The target was a bacterial MmcQ/YjbR family DNA-binding protein.

Target sequence: MDLETIRDFALSFKESSEGFPFDSDTLVFKVAGKMFLLVSLEYNPIKMSLKHLPEKGLDYREQYSSVEGAYHMNKTHWSSVVLDGSIDWETLRSWIQDSHDLVVSSLPKYKQKELRGDA

Starting nanobody, numbered sequentially along the chain: QVQLVESGGGSVQAGGSLRLSCAASGQTLSVATFGWFRQAPGKEREGVAALFLPIGQPYYADSVKGRFTVSLDNAKNTVYLQMNSLKPEDTALYYCAAVTDENIELHRPSDYQYWGQGTQVTVSA

Predicted structure:
């Protein structure tokens, strides 16, 4: 899987956007102004960082050696993934989906309904 | 509540180096970003460097890229700004700042919640 595949999926979410809020080397995807996926282009292989419940992050790191905890250990809701091919796209796609959904769950309820298509 | 105390300022000749320290205390576990800012007399406060803690991503103003390095010592809750190849234009009062919100503009002073008192850096020609 490559950057374009990740970009296409991340941008498929309603009201998602991409940008470089830190510098030109880290591509950030947001939903309603909040980050749910970061891609660090300075690495080869590239690294992808996403949000999760803390216990999910423990599970990912226990199961996959390519998953690292956050830079600052107390940021237990973040993990980074080295995209070295050891984790298939279907798995990575589900983690991106979960990260997006977690971020959406932090928004005001009227916004959550709007983004999920509820009336 | 996060308290920030800078140190390490002083006077150096152009081409010299200084390392600034920012000791953080209080509810530091909630901090998402540490930033370094500076203000020269008659100028607005400007962003110099920042460190986004979840992924360890630094930000640097164009004027300092390649010369300044921001880092964190987790054990000491201390943020550093290593300043190399200093120029007279770097003369300013340097501030450490912190914020708990992950979704901010790293260079914008108004997005930061907590501020130190500042430490003076003076670079002579």
């Amino acid at each position: 899987m490559d950057l374009e595949t990740i970009r296409d999926f991340a941008l498929s979410f309603k009201e998602s956007s991409e940008g470089f809020p830190f510098d030109s080397d880290t591509l950030v995807f947001k939903v309603a102004g909040k980050m749910f996926l970061l891609v660090s282009l300075e690495y080869n292989p590239i690294k992808m960082s996403l949000k999760h419940l803390p216990e999910k992050g423990l599970d990912y790191r226990e199961q996959y050696s390519s998953v690292e905890g956050a830079y600052h250990m107390n940021k237990t809701h973040w993990s980074s993934v080295v995209l070295d091919g050891s984790i298939d796209w279907e798995t990575l796609r589900s983690w991106i989906q979960d990260s997006h959904d977690l971020v959406v769950s932090s928004l005001p309820k009227y916004k959550q309904k709007e983004l999920r298509g509820d009336a | 509540q996060v308290q920030l105390v800078e140190s390490g300022g002083g006077s150096v000749q152009a081409g010299g180096s200084l390392r600034l320290s920012c000791a953080a205390s209080g509810q530091t576990l909630s901090v998402a970003t540490f930033g370094w800012f500076r203000q020269a007399p008659g100028k607005e406060r400007e962003g110099v460097a920042a460190l986004f803690l979840p992924i360890g991503q630094p930000y640097y103003a164009d004027s300092v890229k390649g010369r300044f390095t921001v880092s964190l010592d987790n054990a000491k809750n201390t943020v550093y700004l290593q300043m190399n190849s200093l120029k007279p234009e770097d003369t300013a009062l340097y501030y450490c700042a912190a914020v708990t919100d992950e979704n901010i503009e790293l260079h914008r002073p108004s997005d930061y919640q907590y501020w130190g008192q500042g430490t003076q850096v003076t670079v002579s020609a």

All complex structures and effects on binding described here were computed, not measured.

## Candidate 1

L53Y and Y59W, both in CDR2 of the starting design, were predicted to diminish binding sharply. Binder L53 had rested against target H72 and shared a backbone hydrogen bond with it, while Y59 grazed target F22. The mutant could not be placed reliably. Either larger side chain may have crowded the interface, and the starting design remained the parent.

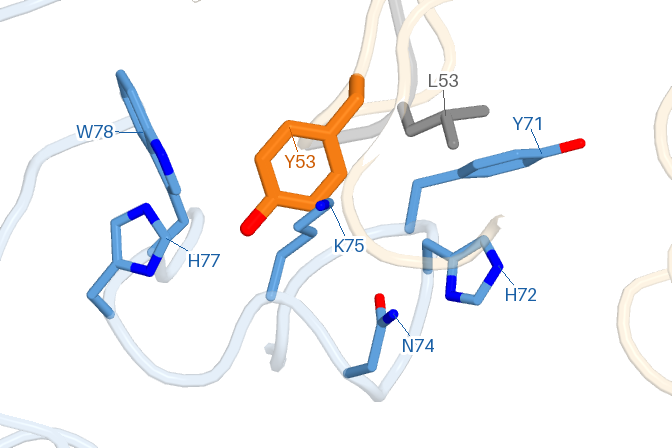
L53Y, overlaid on the parent's pose near target Y71, H72 and K75, with the old side chain gray, the new one orange and target residues blue. Dashes in these pictures mark polar contacts in a single prediction; some don't hold up in repeat predictions, and the text doesn't count them.

## Candidate 2

The CDR2 mutations I55S and Q57T were predicted to be neutral and were not retained. Serine exchanged the isoleucine's contact with target L38 for glancing ones with L38, S49, Y71 and S80. Threonine still touched target F22 and T26 but lacked the glutamine's hydrogen bond to T26. New interactions, including a salt bridge from binder framework K65 to target D25, may have offset the losses.

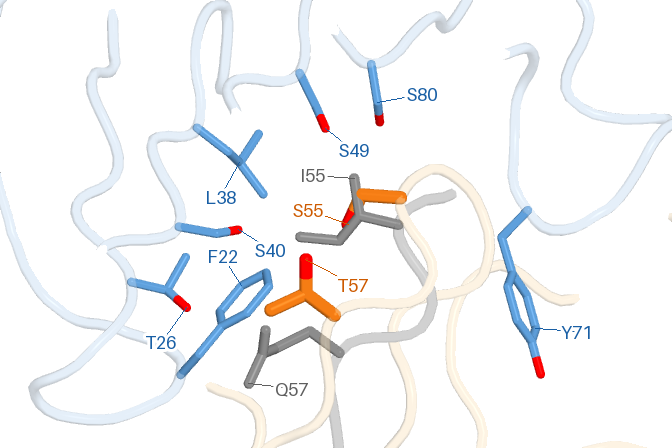
Q57T and I55S with target F22, T26, L38, S49 and Y71.

## Candidate 3

With P54W in CDR2, the modelled interface deteriorated. The proline had lain against target W78 and formed a backbone hydrogen bond with Y71. Tryptophan reached target M35, K75 and W78, but the pose shifted, separating binder F52 from target M35 and binder Q57 from target F22. The indole probably fitted only by displacing its neighbors, so proline was kept.

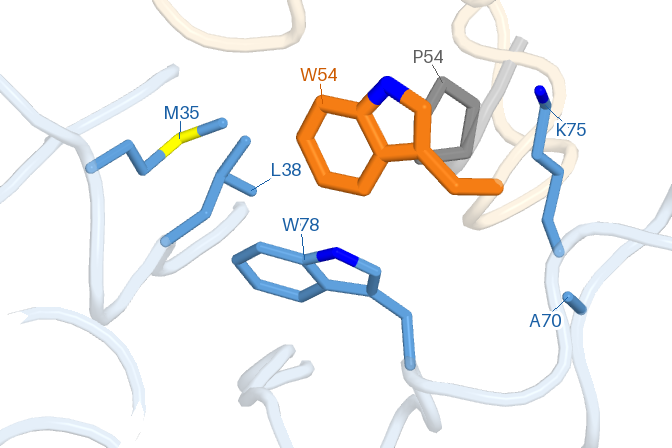
P54W with target M35, K75 and W78.

## Candidate 4

F52N in CDR2 was predicted to be deleterious and was dropped. The phenyl ring had nestled against target F22 and M35, whereas asparagine made no lasting contact. The backbone hydrogen bonds from binder L53 and P54 to target H72 and Y71 also disappeared. This suggested that the ring both covered a hydrophobic patch and positioned the adjoining loop, which a small polar amide could not do.

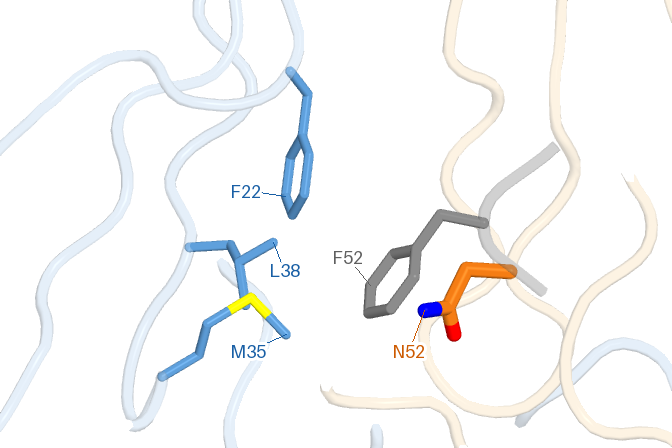
F52N with target F22, M35 and L38.

## Candidate 5

Combining I55Q in CDR2 with E102R in CDR3 caused a large predicted loss of binding, and neither was kept. Binder I55 had contacted target L38, while E102 had formed a salt bridge with target K51 and hydrogen bonds with H77 and W78. No dependable binding mode emerged. Placing arginine opposite a lysine was a plausible cause, although its effect could not be separated from that of I55Q.

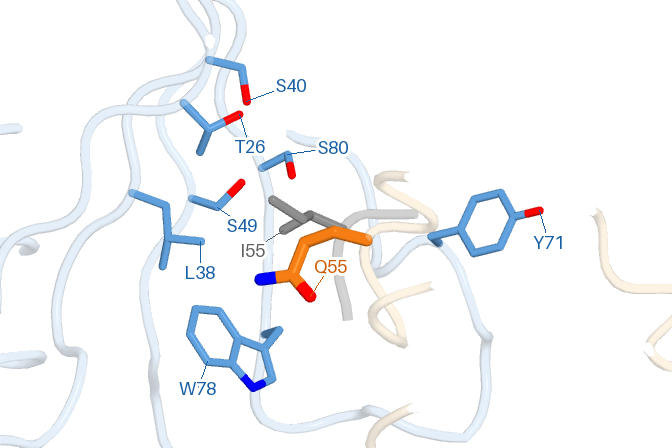
I55Q, overlaid on the parent's pose near target L38, S49, Y71 and W78.

## Candidate 6

L29S in CDR1 and L106A in CDR3 were predicted to boost binding, and this candidate became the parent. Serine gave up the leucine's side-chain contact with target N74 but preserved the backbone hydrogen bonding to N74 and K75. Alanine still touched target F22 and gained a backbone hydrogen bond with P21. Binder E105 now met target P21, while binder Y59 settled against target F22. Smaller side chains may have allowed a closer approach, but neither mutation was tested alone.

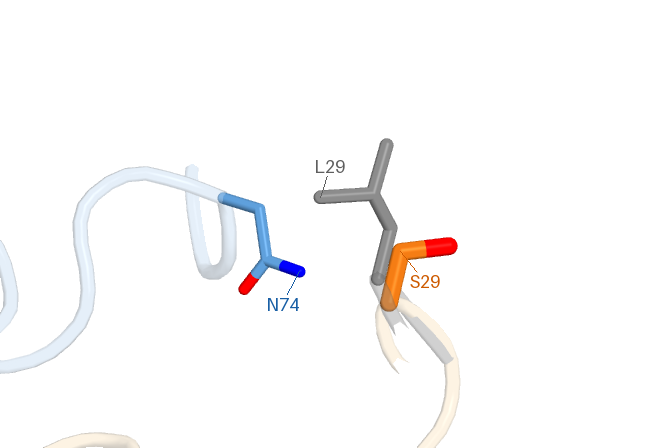
L29S beside target N74.

## Candidate 7

The modelled interface deteriorated severely with F52P and L53G in CDR2, leaving the parent unchanged. Binder F52 had covered target F22, M35 and L38, and L53 had engaged H72 through both side chain and backbone. The prediction gave no trustworthy complex. The pair removed much nonpolar surface, and a rigid proline next to a flexible glycine may also have reshaped the loop.

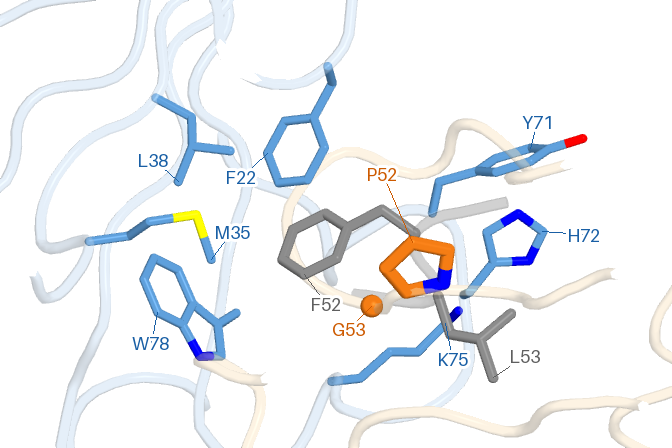
F52P and L53G with target F22, M35, L38 and H72.

## Candidate 8

S29Y in CDR1 with I55K in CDR2 was predicted to be strongly deleterious and was discarded. The parent's S29 had hydrogen-bonded through the backbone to target N74 and K75, and its I55 had touched L38. The mutant's orientation was too uncertain to assign contacts. A charge beside the nonpolar L38 may have been costly, but the tyrosine could also have contributed.

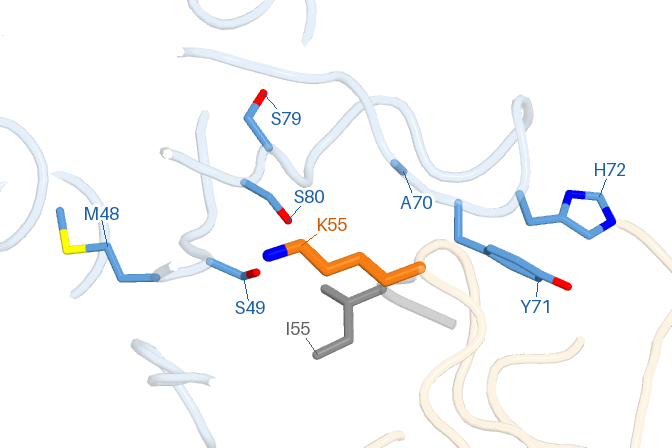
I55K, overlaid on the parent's pose near target S49, Y71 and S80.

## Candidate 9

Predicted binding fell steeply with F52I in CDR2 and N103S in CDR3, so neither was carried forward. Binder N103 had lain along target K34 and hydrogen-bonded to the M35 backbone, next to the patch covered by binder F52. No credible pose was obtained. Serine may have been too short to reach that backbone, and isoleucine may have covered the patch less well than a flat ring.

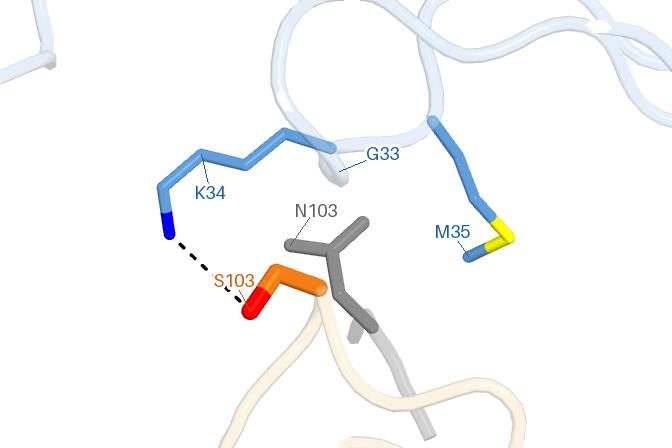
N103S with target G33, K34 and M35.

## Candidate 10

H107F in CDR3 improved the modelled interface and was incorporated into the parent. Histidine had made no persistent contact, and phenylalanine only brushed target F22. Binder Q57 left target F22, D23 and T26 to hydrogen-bond with Y43, while binder Y59 gained contact with target D23. Because the new ring touched so little, the benefit may have come indirectly from this rearrangement.

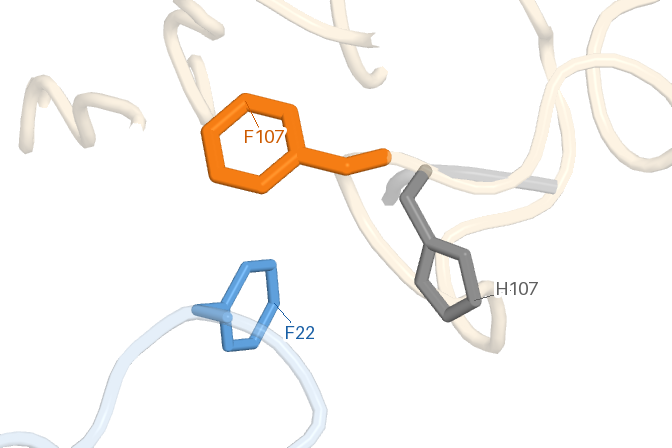
H107F near target F22.

## Candidate 11

S29F in CDR1 and P54R in CDR2 left predicted binding essentially unchanged and were not adopted. Position 29 lost its backbone hydrogen bonds to target N74 and K75, and arginine merely skimmed K75 and W78, where proline had sat closely. The pose shifted, bringing binder I55 onto target F22 and M35 as binder F52 left M35. An alternative set of hydrophobic contacts apparently compensated for the losses.

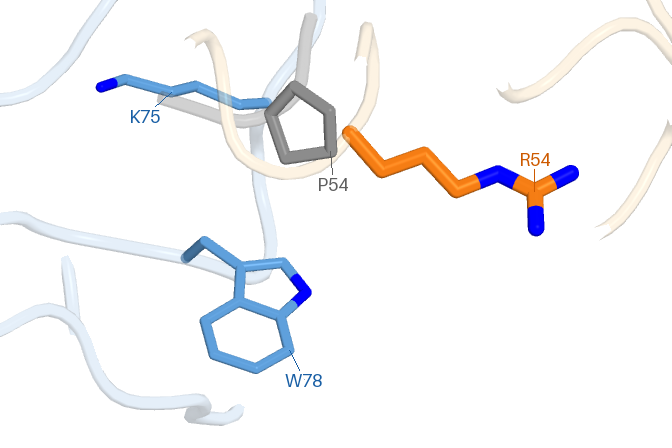
P54R with target K75 and W78.

## Candidate 12

V31A in CDR1 together with L53V in CDR2 was predicted to be neutral, and the parent stood. Binder positions 29 and 31 both lost their backbone hydrogen bonds to the target loop bearing N74 and K75. Valine contacted target Y71 where leucine had contacted H72, and binder F52 gained target W78. The added contact with aromatic residues may have balanced the weaker CDR1 attachment.

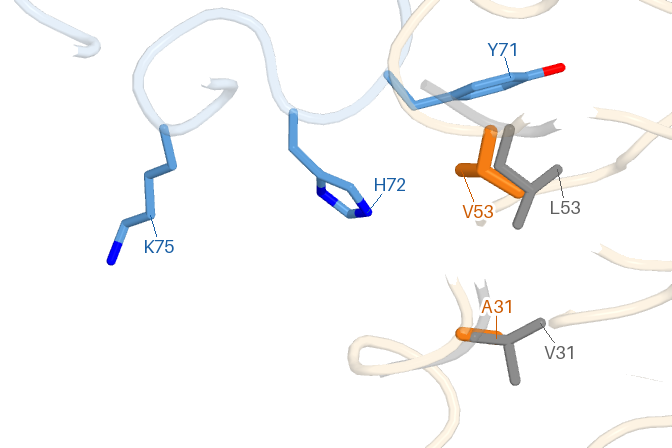
L53V and V31A with target Y71, H72 and K75.

## Candidate 13

S29H in CDR1 plus F52I in CDR2 was predicted to diminish binding greatly and was set aside. Histidine did not maintain the hydrogen bonds to target N74 and K75. Isoleucine still touched target F22 but missed M35 and L38, and the salt bridge between binder E102 and target K51 was lost. Since S29F had shed the same hydrogen bonds in a neutral candidate, F52I was the likelier cause, though it was not isolated.

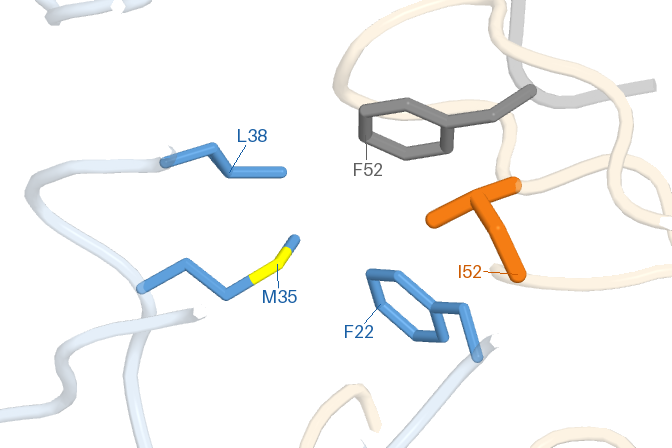
F52I with target F22, M35 and L38.

## Candidate 14

The CDR3 pair N103H and F107W was predicted to be deleterious and was not retained. Histidine preserved the asparagine's contact with target K34 and its hydrogen bond to the M35 backbone, and also touched M35 more extensively. Tryptophan pressed against target F22 and hydrogen-bonded to its backbone. Binder F52, however, lost target M35. The larger side chains may have intruded on its site, so the added contacts brought no net benefit.

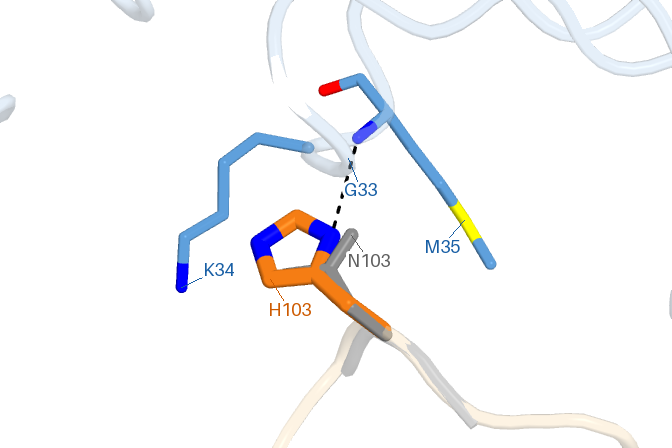
N103H with target G33, K34 and M35.

## Candidate 15

F107L in CDR3 worsened the modelled interface, and phenylalanine was kept. The ring's light contact with target F22 vanished, with no other notable change. So small a loss did not readily explain the result. Together with H107F, it suggested a preference for a phenyl ring that hydrophobicity alone did not satisfy.

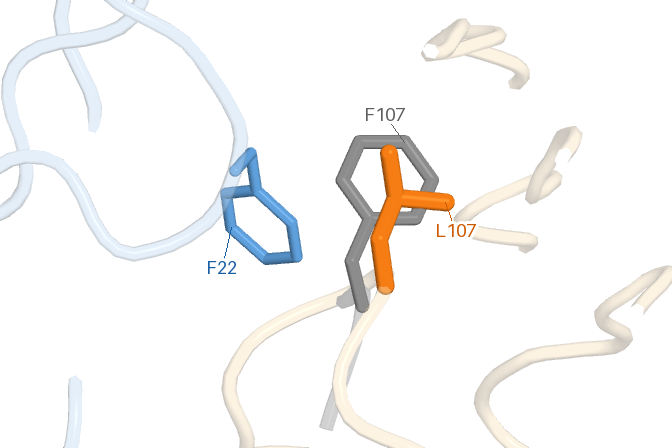
F107L near target F22.

## Candidate 16

T33S in CDR1 and R108N in CDR3 were predicted to be beneficial, and both were carried forward. Neither position contacted the target consistently before or after mutation. Elsewhere, binder L53 gained contact with target K75, and binder E102 with target M35. The contacts did not reveal the mechanism, although altered loop conformation or removal of a positive charge could have contributed.

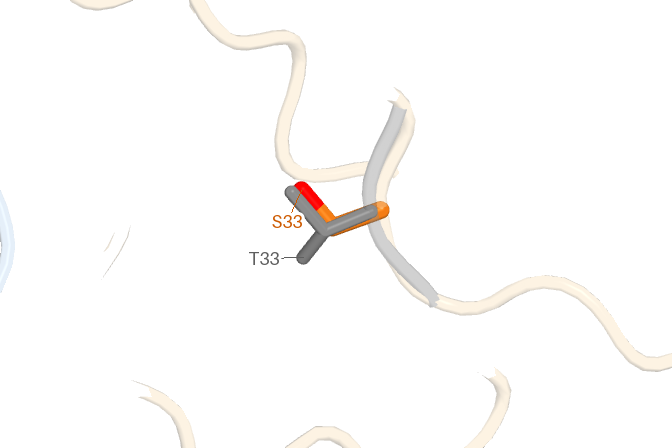
T33S, with no target residue close enough to be drawn.

## Final design

Candidate 16 was the best design overall, carrying L29S, T33S, L106A, H107F and R108N. Its interface was confidently modelled, and its predicted binding was far better than that of the starting nanobody.

Final sequence: QVQLVESGGGSVQAGGSLRLSCAASGQTSSVASFGWFRQAPGKEREGVAALFLPIGQPYYADSVKGRFTVSLDNAKNTVYLQMNSLKPEDTALYYCAAVTDENIEAFNPSDYQYWGQGTQVTVSA

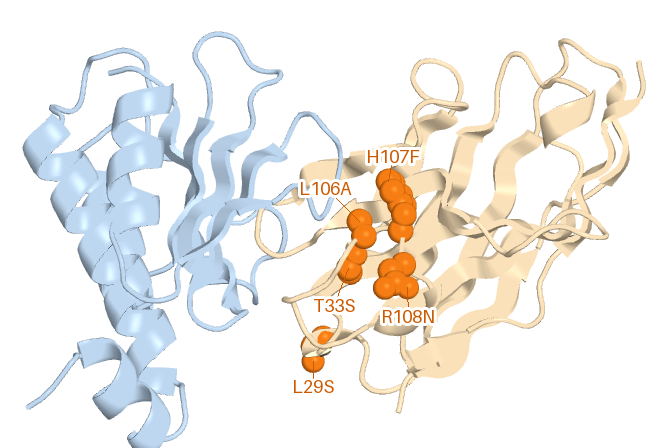
The final complex, with the target pale blue, the binder pale orange and side chains that differ from the start shown as orange spheres.

## What the predictions favored

The predictions favored an aromatic side chain at binder position 52, covering target F22 and M35; every candidate that replaced this phenylalanine fared worse. Beside it, an aliphatic residue at 53 and proline at 54 suited the target surface around H72, K75 and W78. Binder I55 lay against target S49 and W78, and serine was tolerated there alongside Q57T. Binder Q57, Y59 and K65 extended the interface to target Y43, F22 and D25, respectively.

In CDR3, the favored arrangement had an acidic residue at 102 paired with target K51 and an asparagine at 103 bonded to the target M35 backbone. It also had a small residue at 106, whose backbone met target P21, and phenylalanine at 107. In CDR1, S29 and V31 bound the target N74–K75 loop through backbone hydrogen bonds, although two neutral candidates did without them. Binder S33 and N108 were favored as a pair despite lying outside the interface.

The predictions argued most directly against a small polar residue at binder position 52, tryptophan at 54 and leucine at 107. Tyrosine or glycine at 53, glutamine or lysine at 55 and arginine at 102 also appeared in strongly disfavored candidates, but only with a second mutation. Overall, the modelled gains came from changes at the edge of the interface that preserved the F52 and E102 contacts.